The target is a tetratricopeptide repeat protein, or possibly one domain of it, built largely from helices. The binder is a minibinder of 66 residues. Every structure and outcome here is computed: a model's judgment, not a laboratory assay, decides each label.

Target sequence: MDHFADRLRAAPQSRLQRGAATEALRLARELARQAQLLEDPSGEPREMPDAGMFAAADQITVAVHDLALVLTDEGQVDEAVQLVEEAQKRAGV

Starting design: NNPPPTPWEERAAVGLLKLFVERKVSAGEFNEEKLKQEVASIFLEEFGFSPEVFEELFNKAVKEVL

Modelled complex:
Amino acid sequence: MDHFADRLRAAPQSRLQRGAATEALRLARELARQAQLLEDPSGEPREMPDAGMFAAADQITVAVHDLALVLTDEGQVDEAVQLVEEAQKRAGV
Amino acid sequence: NNPPPTPWEERAAVGLLKLFVERKVSAGEFNEEKLKQEVASIFLEEFGFSPEVFEELFNKAVKEVL
């Protein structure tokens, strides 16, 4: 748990936080959706609300934390890290 | 009728509230009533919580940080 959580938290989301609130919110929503589906595969995920551009980084942190609670597979962690990296590239940061 | 919060919605809201509390505490600027008023619209309007649920989740976040 803590090892995988540390890898996910170490992903380069800090640069995303400084650069693009729009991409940050999109990333937070993608991570939240994955976490909800892993926890309840038969449910319909709720979309993470837009908490405002100043909270977008906090919403990524919340989404990462929730995903880290349910991830146990290093492959899933690698995919989540790749999602963060791709979102950062789209934001141009 | 407003549907009750899902377990995920409660965790996400508490998690976000804890980050808001931690940031204010770290800056030496924590004021419970001021922070509650500053962030209320997020939880009442965007999450759609009743005021009673928001108060409960806010108090939980404060307790968990402090």

The starting design lays its first helix along the target. Binder Trp8 packs among target Ala32, Gln36, Arg46 and Met48 and hydrogen-bonds to Asp66. Nearby, Glu9 pairs with Arg46 and Arg11 with Glu39, opposite charges in both cases. Further along, Leu16 and Leu19 pack around Asp58, Phe20 rests on Ala55, and Arg23 forms a salt bridge with Asp58. From helix 2, Ile42 meets Ala51 and Phe47 meets Pro49, while Thr6, in the leading loop, touches Arg46.

Edits are written as old residue, position, new residue. Each trial edits the template, meaning the best design so far.

## Trial 1: E9D + L19S + E46L

What happens when Glu9 is shortened, Leu19 in helix 1 becomes small and polar, and Glu46 in helix 2 becomes greasy?

Prediction: the trio is predicted to impair binding, so the template stands. Before the edits, Glu9 pairs with target Arg46, Leu19 packs on Asp58 and Thr61, and Glu46 only grazes Pro49 and Asp50. The variant has no reliably placed interface to compare. Losing Leu19's nonpolar bulk may contribute, but the edits are not separated.

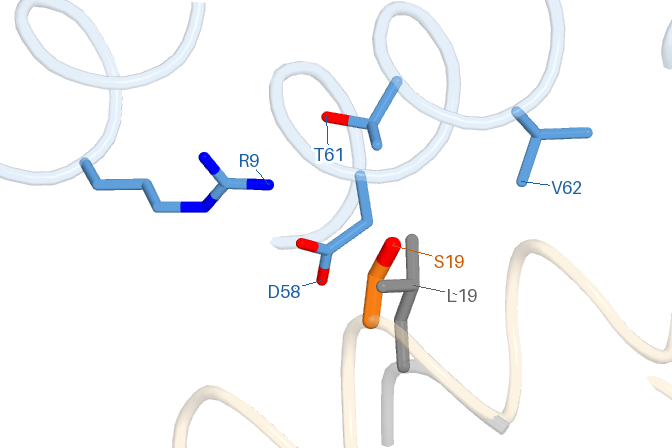
Close-up of L19S near target Arg9, Asp58, Thr61 and Val62, with the old side chain gray, the new one orange and the target blue. In every panel, a dashed line is a polar contact in that particular model; a bond that most other predictions lack is treated as absent in the text.

## Trial 2: P3D + L19M + F20W + K34R

Can a new acid in the loop, two swaps between nonpolar residues in helix 1, and a lysine-to-arginine change in helix 2 help together?

Prediction: this variant ranks higher and becomes the template. Asp3 now lightly touches target Arg46, Met19 keeps Leu19's packing on Asp58 and Thr61, and Trp20 gives up Ala55 for a hydrogen bond to Asp58. Residue 34 has no steady target contact either way. Trp8 gains Glu47 but loses its hydrogen bond to Asp66, and Arg23 now lies near Arg9, a like charge. Tryptophan's ability to hydrogen-bond, which phenylalanine lacks, may help, though the credit is shared.

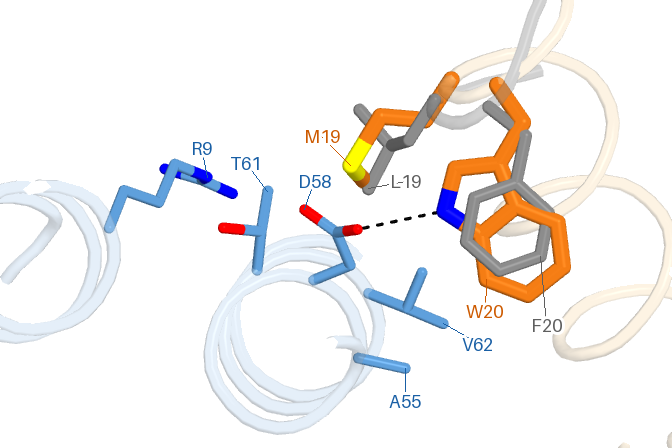
Close-up of L19M and F20W with target Arg9, Ala55, Asp58, Thr61 and Val62.

## Trial 3: T6I + L16E + R23D + I42F

How does the template take a greasier loop residue, two new acids in helix 1, and an aromatic ring in helix 2?

Prediction: the combination is predicted to be strongly deleterious, and the template is kept. In the template, Leu16 packs on target Asp58, Gln59 and Val62, Arg23 pairs with Asp58, Thr6 packs on Arg46, and Ile42 on Ala51. None of the replacements is placed with confidence. A likely factor is charge: both new acids would face the acidic Asp58.

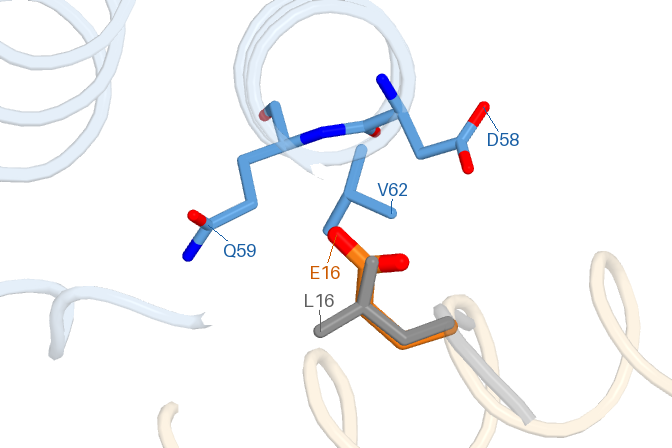
Close-up of L16E, laid onto the earlier design's pose, with target Asp58, Gln59 and Val62.

## Trial 4: L16I

Leucine and isoleucine are equally large and both nonpolar. Does position 16, in the middle of helix 1, tell them apart?

Prediction: it does, and L16I scores far below the template, which stays. Leu16 packs on target Asp58, Gln59 and Val62, whereas the model finds no dependable position for the isoleucine variant. Because this edit is alone, the drop belongs to it. Side-chain shape, rather than greasiness, is the probable reason.

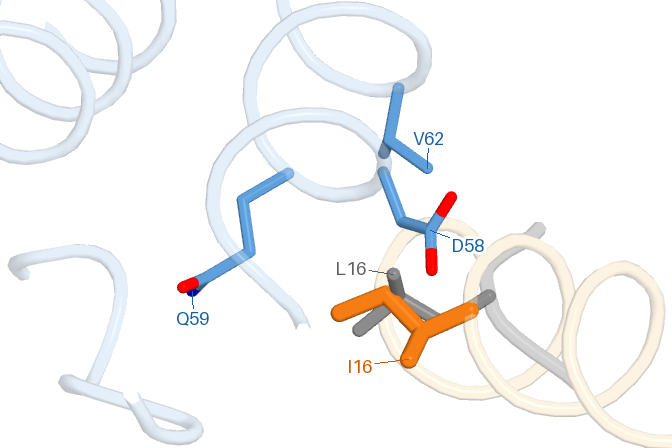
Close-up of L16I beside target Asp58, Gln59 and Val62.

## Trial 5: T6R + G15V + L16V + R23Y

What if the loop gains a positive charge, Gly15 gains bulk, Leu16 is trimmed, and Arg23 becomes aromatic?

Prediction: the set ranks much lower, leaving the template unchanged. It replaces Thr6 at target Arg46, Gly15 at the edge of Val62, Leu16 on Asp58, Gln59 and Val62, and Arg23 in its salt bridge with Asp58. The new interface is too uncertain to read. T6R would set one positive charge against another, a plausible but unproven contributor.

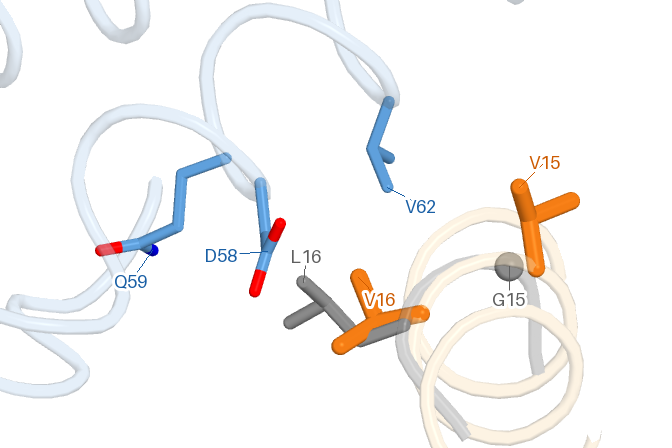
Close-up of L16V and G15V, laid onto the earlier design's pose, with target Asp58, Gln59 and Val62.

## Trial 6: M19Y

Met19 is long and flexible. Would a tyrosine ring serve as well at this helix 1 position?

Prediction: M19Y is predicted to impair binding, and the template holds. Met19 packs on target Asp58 and Thr61; Tyr19 keeps Thr61, picks up Val62 and loses Asp58. The contact shifts rather than disappears, so the stiffer, bulkier ring perhaps fits this spot less well.

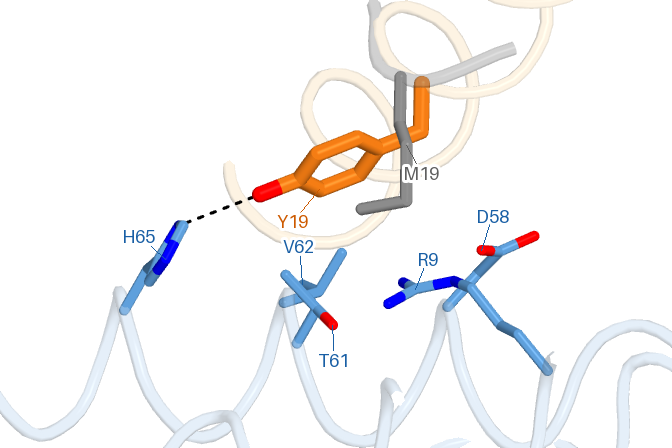
Close-up of M19Y with target Arg9, Asp58, Thr61, Val62 and His65.

## Trial 7: E9R + A12L + E46H

What follows from reversing the charge at Glu9, enlarging Ala12 in helix 1, and placing histidine at position 46?

Prediction: the trio is predicted to be highly deleterious, so the template remains. Glu9 pairs with target Arg46, Ala12 just reaches Val62, and Glu46 packs on Pro49. The replacements have no trustworthy placement. E9R would turn attraction to Arg46 into repulsion, which may explain part of the fall.

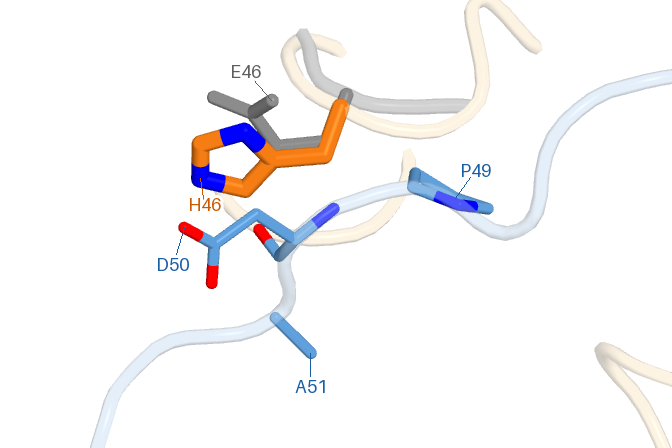
Close-up of E46H, laid onto the earlier design's pose, with target Pro49, Asp50 and Ala51.

## Trial 8: E9Q + R11Y + R23N

Can helix 1 give up three charged side chains for uncharged polar ones?

Prediction: the variant scores far below the template, which is retained. Glu9 pairs with target Arg46, Arg11 with Glu39 and Asp66, and Arg23 with Asp58. No confident arrangement replaces them. Losing opposite-charge pairing is the natural suspect, though the trial cannot say which loss matters most.

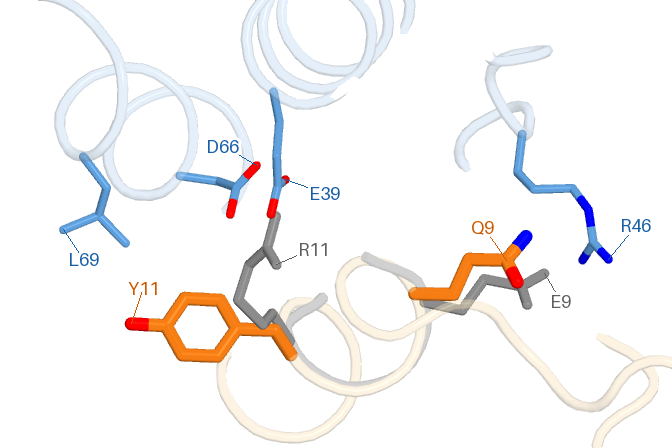
Close-up of R11Y and E9Q, laid onto the earlier design's pose, with target Glu39, Arg46, Asp66 and Leu69.

## Trial 9: E46G

Glu46, in helix 2, packs on target Pro49. What if its side chain is removed altogether?

Prediction: E46G is predicted to improve binding by a large margin and becomes the template. Gly46 only grazes Pro49, so the gain comes despite less contact. The contacts do not explain it.

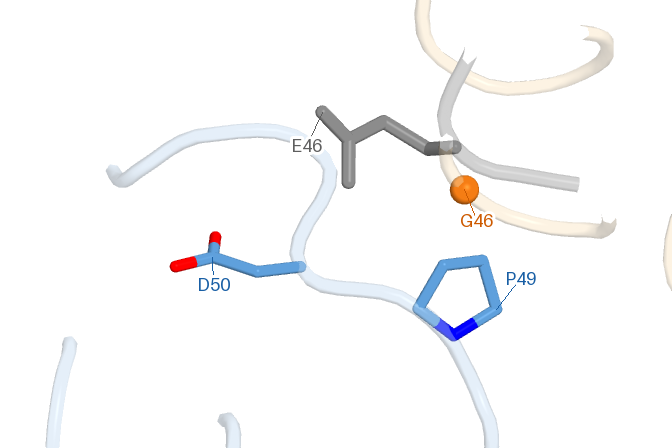
Close-up of E46G with target Pro49 and Asp50.

## Trial 10: N2P + F58Y + E64L

Do edits at the loop start and in helix 3, all without steady target contact, make any difference?

Prediction: together they are predicted to be beneficial, and the template is updated. Pro2, Tyr58 and Leu64 still make no steady contact with the target. The one listed change is elsewhere: Thr6 now packs on Arg46. Any benefit is therefore probably indirect, and its source among the three is unknown.

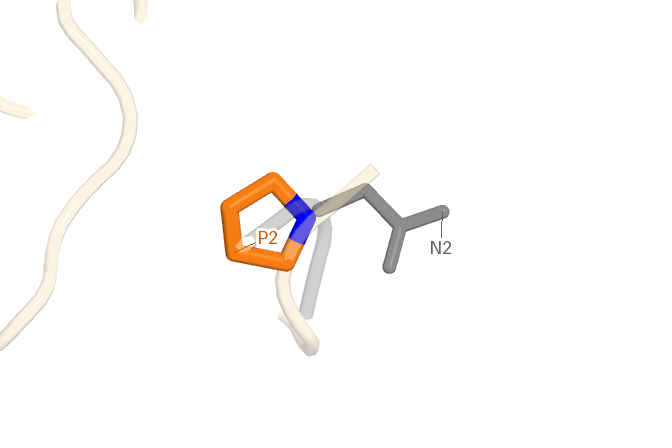
Close-up of N2P, with no target residue close enough to be drawn.

## Trial 11: G15R + W20V + F47W

How does the template respond to a large charged residue at Gly15, a small nonpolar one at Trp20, and a wider aromatic at Phe47?

Prediction: this combination ranks far lower, and the template persists. Gly15 skims target Val62, Trp20 hydrogen-bonds to Asp58, and Phe47 packs on Pro49. The variant's interface cannot be placed reliably. Valine's side chain cannot hydrogen-bond to Asp58, one possible cost among the three edits.

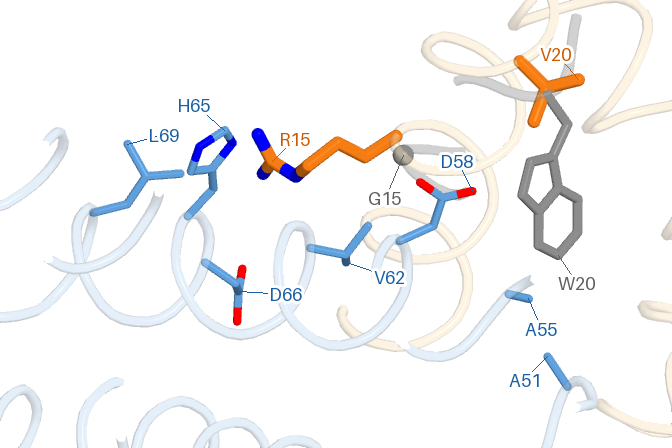
Close-up of G15R and W20V with target Ala51, Ala55, Asp58, Val62, His65, Asp66 and Leu69.

## Trial 12: P7Y + R11M + R23K + F47K

Could Arg23 become lysine, keeping its charge, while Pro7, Arg11 and Phe47 change character?

Prediction: the group is predicted to impair binding severely; the template is untouched. Pro7 brushes target Glu39, Arg11 pairs with Glu39 and Asp66, Arg23 with Asp58, and Phe47 packs on Pro49. No dependable new contacts emerge. Methionine cannot replace Arg11's charge, which may matter, but R23K is not tested separately.

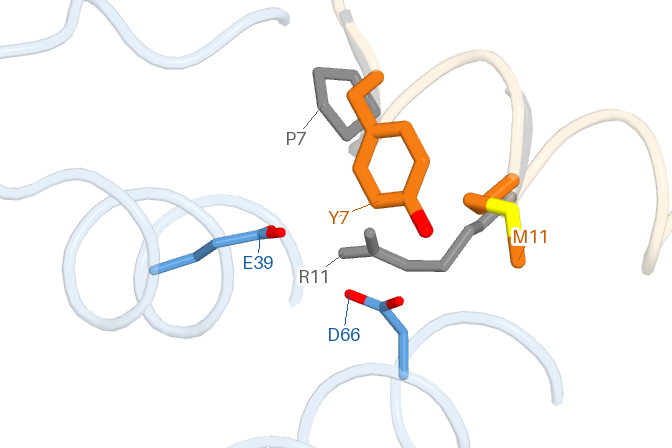
Close-up of R11M and P7Y, laid onto the earlier design's pose, with target Glu39 and Asp66.

## Trial 13: R23I

Arg23 has a favorable partner in target Asp58 and an unfavorable neighbor in Arg9. Is the template better off without its charge?

Prediction: no, R23I ranks lower and is not carried forward. Ile23 makes no steady target contact, so the crowding with Arg9 goes, but so does the salt bridge. The lost attraction to Asp58 seems to outweigh the relief.

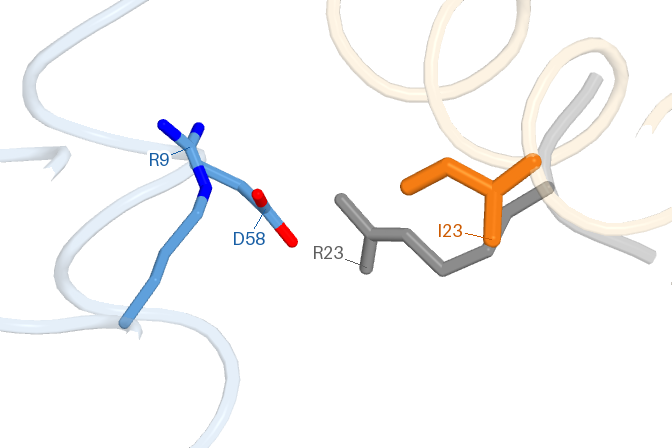
Close-up of R23I with target Arg9 and Asp58.

## Trial 14: L16I + G46S + F47N

What becomes of the template when isoleucine returns to position 16 alongside two small polar residues in helix 2?

Prediction: the trio scores far below the template, which stays in place. Ile16 contacts target Ala51 and Gln59 but loses Asp58 and Val62. Ser46 loses Gly46's faint touch on Pro49, while Asn47 still packs there and adds a hydrogen bond to the backbone of Asp50. Trp8 gains a hydrogen bond to Asp66 as Trp20 loses its own to Asp58. The added polar contacts evidently do not compensate, and L16I, harmful alone in trial 4, is a likely contributor.

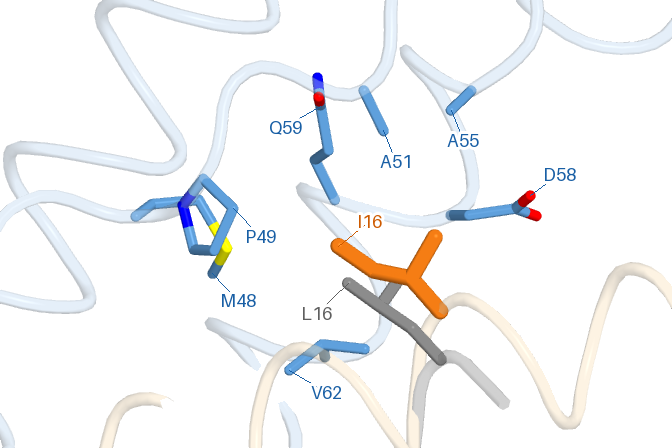
Close-up of L16I with target Met48, Pro49, Ala51, Ala55, Asp58, Gln59 and Val62.

## Trial 15: W8D + M19N + I42Y + G46K

What if Trp8 becomes a small acid, Met19 turns polar, Ile42 turns aromatic, and Gly46 gains a long charged chain?

Prediction: the set is predicted to be strongly deleterious, and the template continues. Trp8 packs on target Ala32, Gln36, Arg46, Glu47 and Met48; Met19 on Asp58 and Thr61; Ile42 on Ala51. The variant offers no confident contacts. Aspartate cannot supply tryptophan's broad aromatic surface, a probable but unisolated cause.

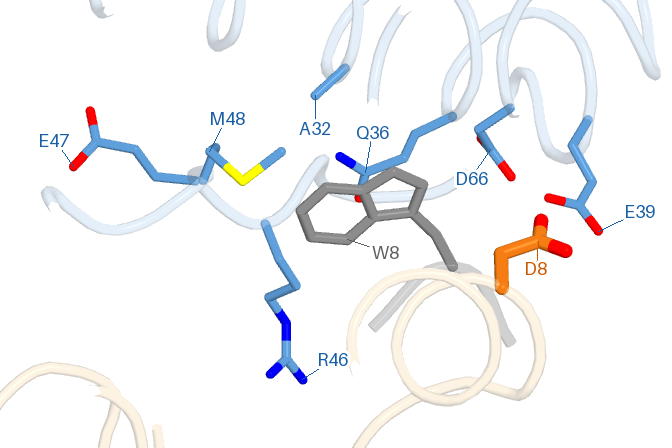
Close-up of W8D, laid onto the earlier design's pose, with target Ala32, Gln36, Glu39, Arg46, Glu47, Met48 and Asp66.

## Trial 16: N1P + D3P + E9L + M19L

Can two loop prolines, a greasy residue at position 9, and a return to leucine at position 19 improve the template?

Prediction: the variant ranks far lower, and the template is kept. Leu9 packs on target Arg46 and Pro49 but gives up the salt bridge to Arg46. Pro3 loses Asp3's light touch there, and Thr6 lets go of Arg46 too. Leu19 retains Met19's contacts, residue 1 has none, and Trp8 trades Glu47 for a hydrogen bond to Asp66. Weaker charge pairing at Arg46 may be to blame, though four edits changed at once.

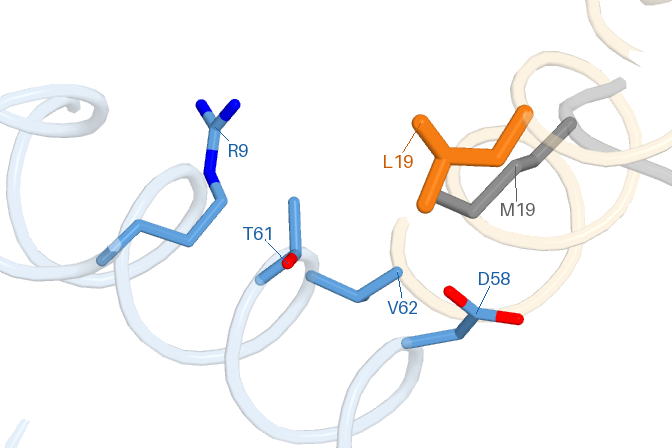
Close-up of M19L with target Arg9, Asp58, Thr61 and Val62.

## The best design

The best design overall is the template set in trial 10, which ranks far above the starting design.

Final design: NPDPPTPWEERAAVGLLKMWVERKVSAGEFNEERLKQEVASIFLEGFGFSPEVFEELYNKAVKLVL

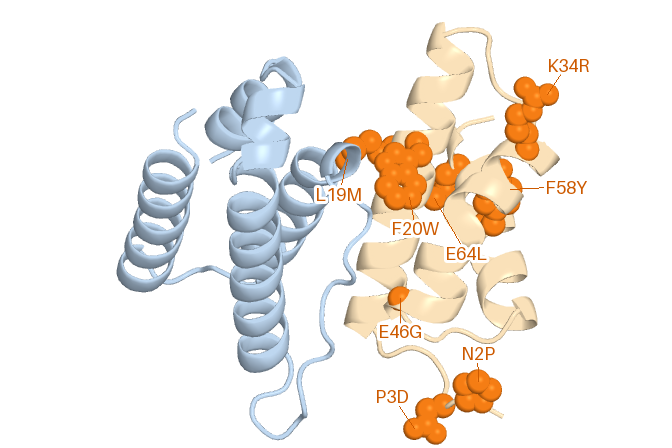
The whole final complex, target pale blue and binder pale orange, with side chains that differ from the start as orange spheres.

## What this target wants from a binder

The predictions favor a first helix that alternates nonpolar packing with matched charges. Position 16 gives the clearest lesson: keep leucine, since isoleucine alone is strongly unfavorable. Position 19 suits a flexible nonpolar side chain such as methionine; tyrosine alone does worse. Position 23 favors arginine, to meet the target's Asp58, over isoleucine.

Other lessons rest on grouped edits and are less certain. A broad aromatic at position 8, an acid at 9 facing Arg46, and arginine at 11 facing Glu39 and Asp66 all look worth keeping. So do tryptophan at 20, isoleucine at 42 near Ala51, and phenylalanine at 47 on Pro49. At position 46, glycine is clearly favored over glutamate, for reasons the contacts do not show.

Best avoided are positive charges facing Arg46, acids facing Asp58, and the assumption that more contact means a better design: trial 9 gains with less, and trial 14 falls despite new hydrogen bonds.